# Nanobody substitutions against an ArnR1-like winged helix-turn-helix protein

The target is an ArnR1-like winged helix-turn-helix domain-containing protein from Candidatus Bathyarchaeota archaeon.

Target sequence: MERRDHLIIIAEILRIAKKGVKKTHLVYKANLNHALLEKYLEKLEKQGLISRNTESERKIQTTERGRQFVEKFLNLQAVIPF

Starting nanobody, numbered sequentially along the chain: QVQLQESGGGLVQAGGSLRLSCAASERTSNIHIMGWFRQGPGKEREFAAAITLSDGDTYYADSVKGRFTISRDNDKNTVYLQMNSLKPDDTAVYYCAAIEFRWFDDGDPPTLNAYWGQGTQVTVSS

All structures and changes in binding described here are computed predictions, not measurements.

## CDR2 and the CDR3 loop

The first design changes threonine 52 to isoleucine in CDR2 and is predicted to bind more tightly. Thr52 has no consistent target contact, whereas the larger, nonpolar Ile52 rests against the target's Asp5. This added packing may outweigh the loss of two CDR3 contacts, and the design becomes the current lead.

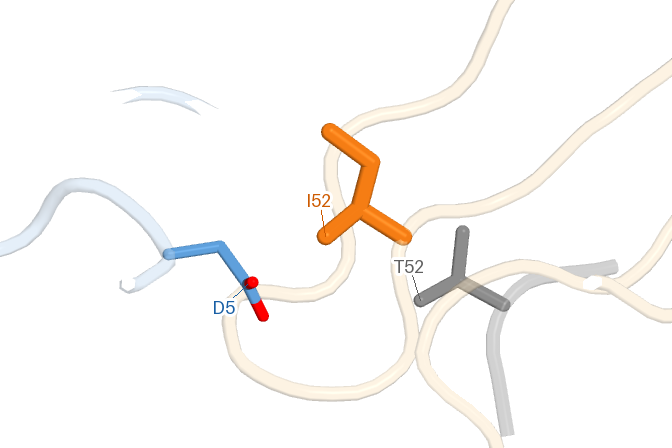
Threonine 52 to isoleucine beside target Asp5, with the old side chain in gray, the new one in orange and target residues in blue. The close-ups each come from a single predicted structure, whose polar contacts are dashed; only those that persist from model to model count as bonds in the text.

Changing aspartate 55 to glutamate in CDR2 and phenylalanine 104 to glycine in CDR3 ranks better again. Asp55 only grazes target Arg3. Glu55, one carbon longer, lies against target Arg4 and Asp5 and hydrogen-bonds to the Asp5 backbone. Position 104 keeps its backbone hydrogen bond to target Gln47 but loses the one to Lys43. Neither substitution can be credited alone, and both join the lead.

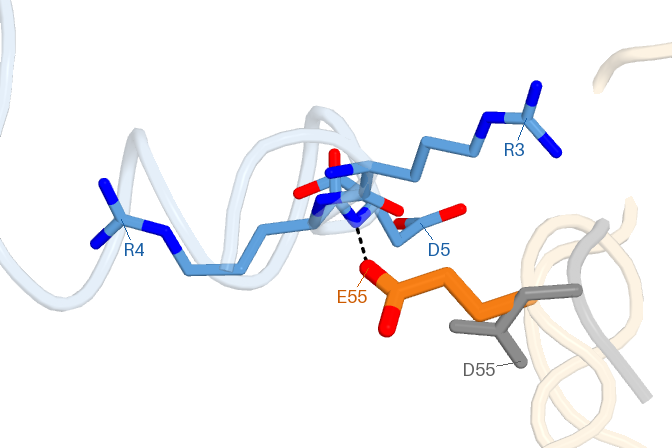
Aspartate 55 to glutamate, with target Arg3, Arg4 and Asp5.

Tryptophan 103 to aspartate with proline 110 to histidine, both in CDR3, is predicted to be severely damaging. In the lead, Trp103 covers target Ile10, Lys43, Leu44 and Gln47, while Pro110 sits against Gln47, Leu49 and Phe69. The variant cannot be placed reliably on the target, plausibly because charged and polar groups replace two rings that cover largely nonpolar surface.

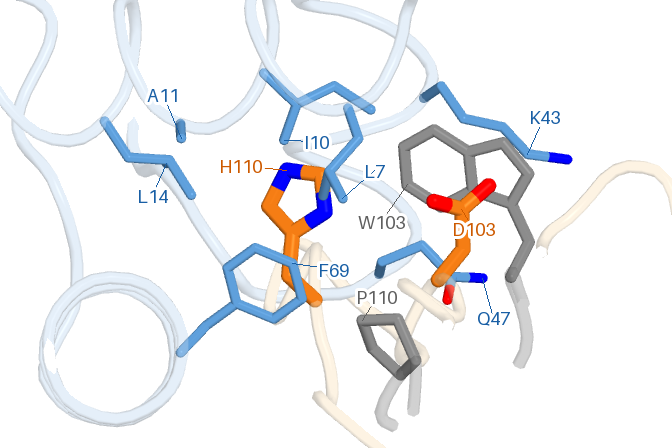
Tryptophan 103 to aspartate and proline 110 to histidine, laid onto the earlier pose near target Ile10, Lys43, Gln47 and Phe69.

## Around target Asp5 and Gln47

A design with histidine 32 to asparagine in CDR1 and glycine 104 to leucine ranks far worse than the current lead. Asn32 preserves the hydrogen bond to target Asp5 but lacks the histidine ring's packing against Asp5 and Leu7. Leu104 keeps the backbone bond to target Gln47 without adding side-chain contacts. Either substitution could be responsible.

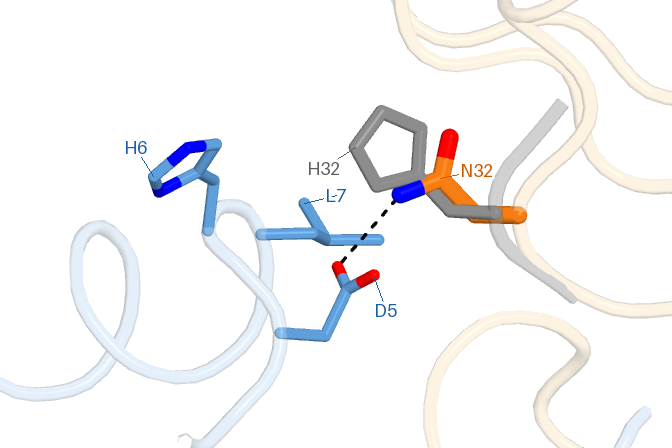
Histidine 32 to asparagine, with target Asp5, His6 and Leu7.

Isoleucine 33 to threonine in CDR1, together with serine 54 to histidine in CDR2, is predicted to bind much more weakly. The smaller, polar Thr33 gives up the packing against target Phe82. His54 loses the serine's hydrogen bond to target Asp5, and the nanobody's Glu55 loses its backbone-directed bond there too. Both a hydrophobic contact and a polar network suffer.

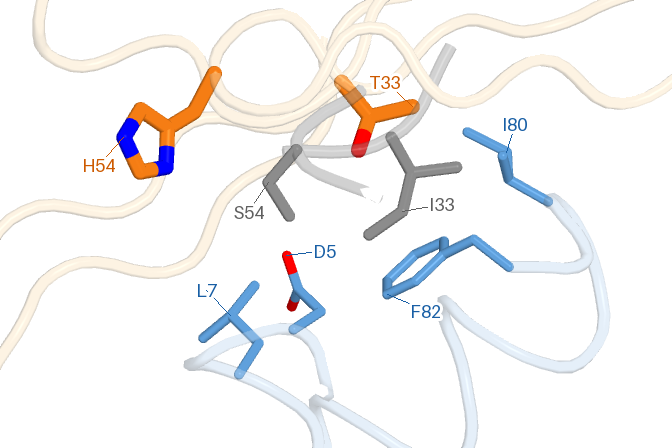
Isoleucine 33 to threonine and serine 54 to histidine, with target Asp5, Leu7, Ile80 and Phe82.

On its own, glycine 104 to histidine is markedly inferior by the score. The backbone hydrogen bond to target Gln47 disappears, and the nanobody's Pro110 also loses contact with that residue. Glycine's small size or backbone freedom may help CDR3 settle here.

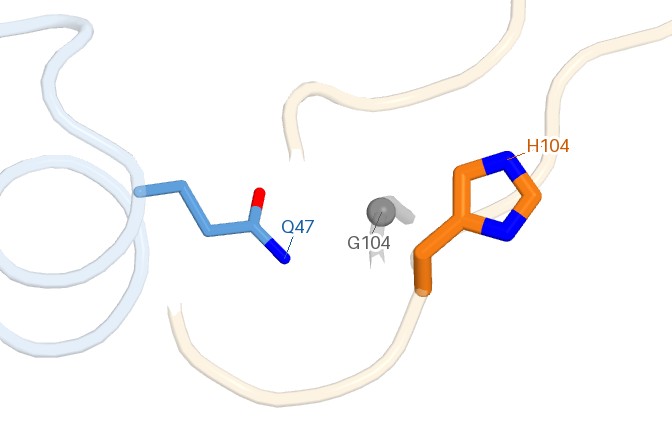
Glycine 104 to histidine beside target Gln47.

Combining glutamate 55 to tyrosine with proline 110 to asparagine is predicted to bind far worse. No dependable binding arrangement emerges. A bulky ring may fit poorly where Glu55 meets target Arg4 and Asp5, and asparagine lacks the rigid, nonpolar ring that Pro110 presents to target Leu49 and Phe69. The two effects cannot be separated.

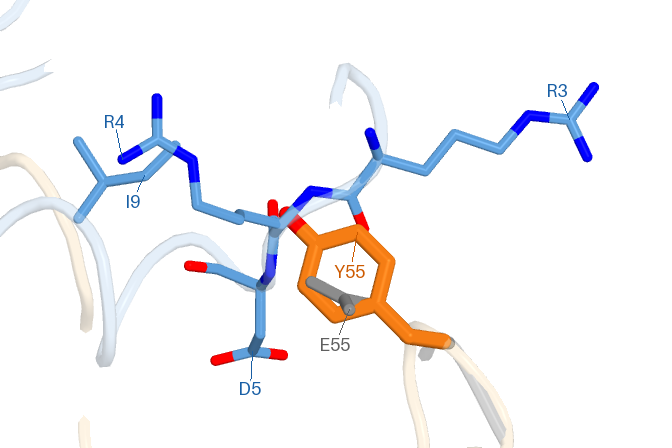
Glutamate 55 to tyrosine, laid onto the earlier pose near target Arg3, Arg4, Asp5 and Ile9.

## CDR3 and the target's terminal regions

Arginine 102 to lysine in CDR3 is predicted to be tolerated, with essentially no change in rank. Both side chains are positively charged, and neither makes lasting contact with the target. The lead stays as it is.

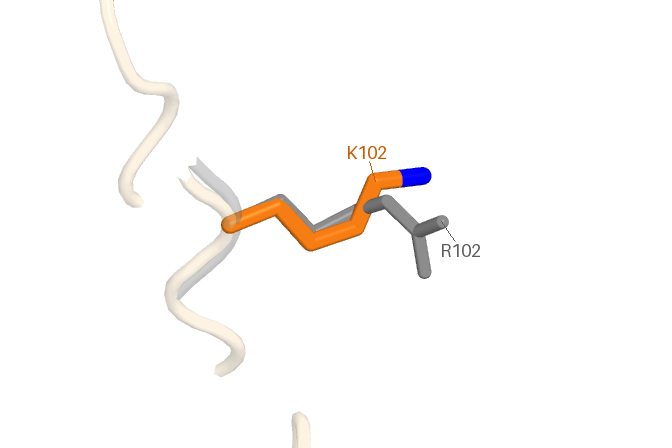
Arginine 102 to lysine, with no target residue close enough to be drawn.

With isoleucine 33 to valine, the design ranks about level with the lead. Valine is one carbon smaller but, unlike threonine in the earlier pair, still packs against target Phe82, suggesting that a small nonpolar side chain suffices. The nanobody's Glu55 also comes near the like-charged target Glu2. The lead retains Ile33.

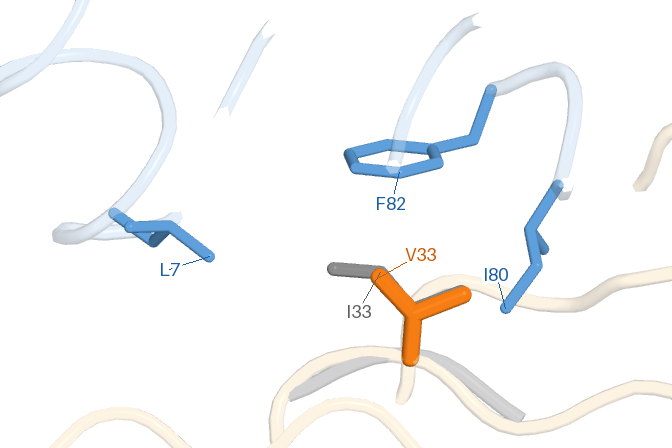
Isoleucine 33 to valine, with target Leu7, Ile80 and Phe82.

Tryptophan 103 to glutamate with glycine 104 to arginine ranks much worse. Glu103 forms a salt bridge with target Lys43 and touches His6, but gives up the tryptophan's broad coverage of Ile10, Leu44 and Gln47. Arg104 loses the backbone bond to target Gln47, and the nanobody shifts position. One new charge pair apparently cannot offset these losses.

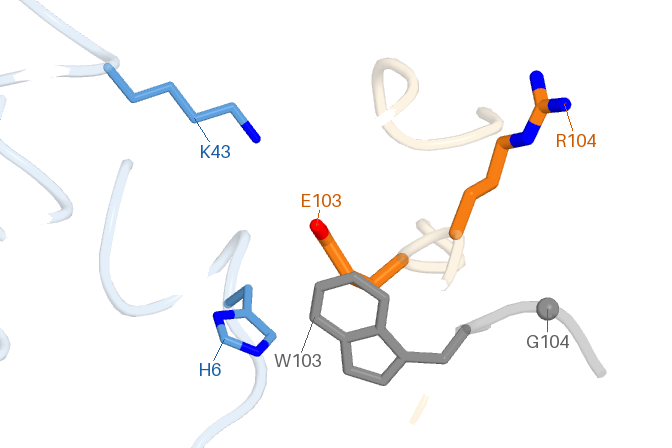
Tryptophan 103 to glutamate and glycine 104 to arginine near target His6 and Lys43, with the old binder laid onto the new pose.

Changing isoleucine 52 to methionine and glutamate 55 to alanine leaves predicted binding about the same. The longer Met52 keeps contact with target Asp5 and also reaches Ile8 and Phe82, while Ala55 forfeits the glutamate's packing and hydrogen bond. Gain and loss may cancel, and Glu55 is dispensable in this combination. Neither substitution is carried forward.

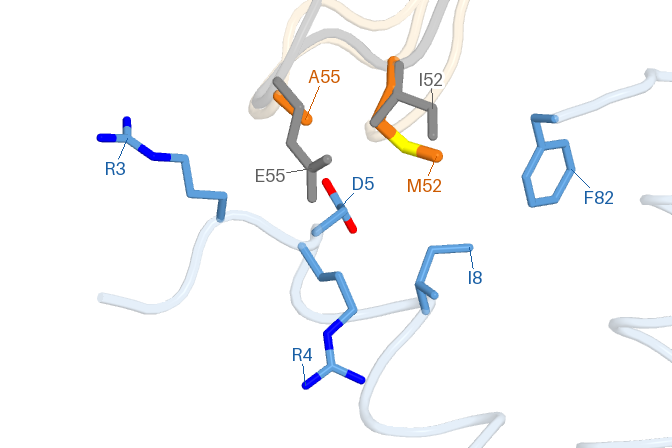
Isoleucine 52 to methionine and glutamate 55 to alanine, with target Arg3, Arg4, Asp5, Ile8 and Phe82.

## The helical face and the adjoining N-terminal loop

In CDR3, phenylalanine 101 to leucine with leucine 112 to isoleucine is predicted to be strongly damaging. Leu101 no longer reaches target Ile10, and Ile112 loses both the contact with target Leu76 and the backbone hydrogen bond to Lys72. The design declines despite a new salt bridge between the nanobody's Asp106 and target Lys46. Both replacements are hydrophobic, so side-chain shape probably matters on this face.

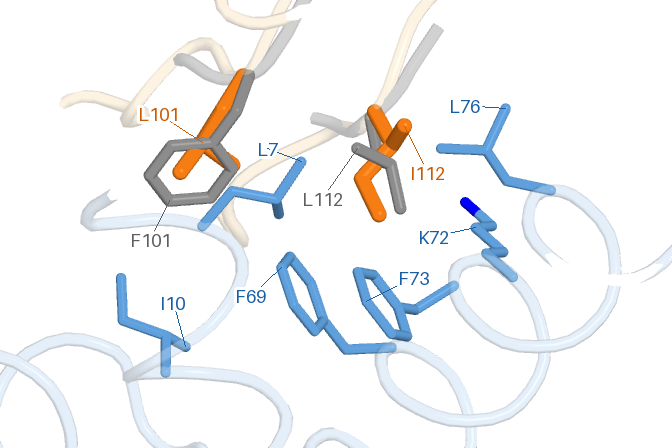
Phenylalanine 101 to leucine and leucine 112 to isoleucine, with target Leu7, Ile10, Phe69, Lys72, Phe73 and Leu76.

Histidine 32 to methionine, paired with glutamate 55 to aspartate, is far inferior by the score. Met32 adds packing against target His6 but cannot maintain the hydrogen bond to Asp5. The shorter Asp55 loses its own hold on target Arg4 and Asp5 and lies near Glu2, where the negative charges may repel.

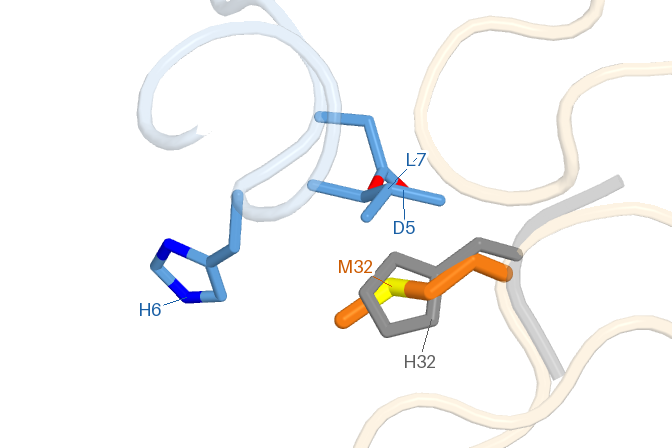
Histidine 32 to methionine, with target Asp5, His6 and Leu7.

When glutamate 55 to aspartate accompanies arginine 102 to tyrosine, the design is predicted to bind far more weakly. Asp55 merely brushes target residues 3 to 5, while Tyr102, like arginine, stays clear of the target. The contacts point to position 55, but alanine there was tolerated alongside Met52, and an indirect effect of Tyr102 on CDR3 remains possible.

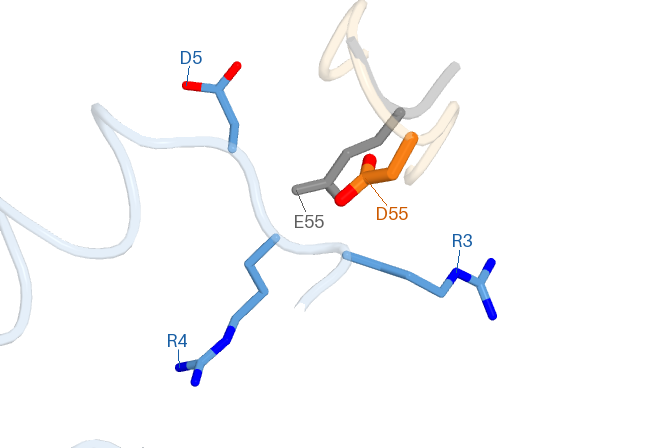
Glutamate 55 to aspartate, with target Arg3, Arg4 and Asp5.

Leucine 112 to alanine alone ranks far worse. In the lead, Leu112 nestles among target Leu7, Phe69, Lys72, Phe73 and Leu76. A methyl group cannot fill that space, and the variant has no reliable placement, suggesting that this leucine anchors the interface.

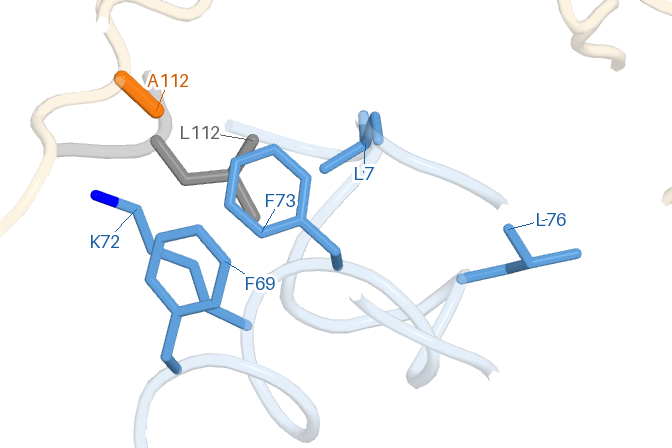
Leucine 112 to alanine, with target Leu7, Phe69, Lys72, Phe73 and Leu76.

Arginine 102 to lysine with alanine 114 to leucine in CDR3 is predicted to be advantageous. Ala114 hardly reaches target Leu76, whereas Leu114 packs against it, extending the hydrophobic contact. Lys102 remains off the target and was neutral alone, so the gain most likely comes from Leu114. Both substitutions are kept.

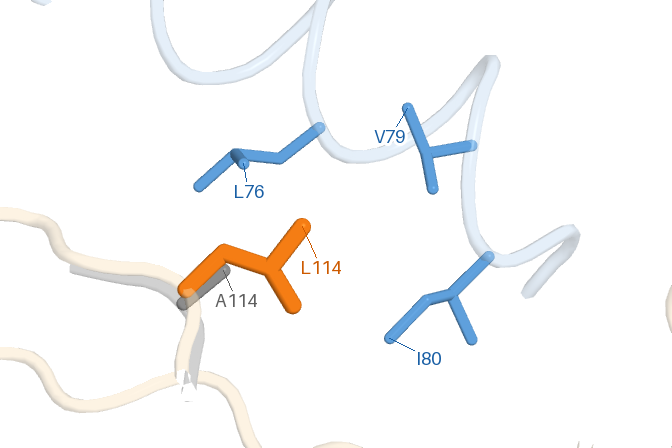
Alanine 114 to leucine, with target Leu76, Val79 and Ile80.

## What the target wants from a binder

This last design is the best overall, carrying Ile52, Glu55, Lys102, Gly104 and Leu114. It ranks far better than the starting nanobody, and its interface is predicted with confidence.

Final nanobody: QVQLQESGGGLVQAGGSLRLSCAASERTSNIHIMGWFRQGPGKEREFAAAIILSEGDTYYADSVKGRFTISRDNDKNTVYLQMNSLKPDDTAVYYCAAIEFKWGDDGDPPTLNLYWGQGTQVTVSS

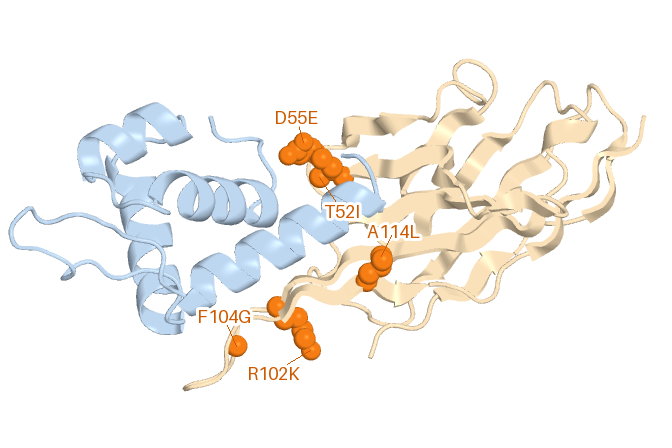
The final complex, with the target in pale blue, the binder in pale orange and side chains that differ from the start as orange spheres.

The predictions favor closely fitted nonpolar side chains on the target's helices. The nanobody's Leu112 has the clearest individual support, with Phe101, Trp103 and Pro110 covering neighboring surface and Leu114 adding contact with target Leu76. Glycine is favored at 104, where the backbone bonds to target Gln47.

At the target's C-terminal end, isoleucine or valine at nanobody position 33 suits Phe82, and the nanobody's Phe37, Phe47, Tyr59, Ile99 and Trp116 also pack in this region. Around target Asp5, the predictions favor hydrogen bonds from His32, Ser54 and Glu55, supported by a hydrophobic residue at 52.

The predictions argue against shrinking Leu112 or putting histidine at 104. On the less certain evidence of paired substitutions, they also discourage acidic residues at 103, polar replacements for Pro110, replacing His32 or Ser54, and shortening Glu55 to aspartate.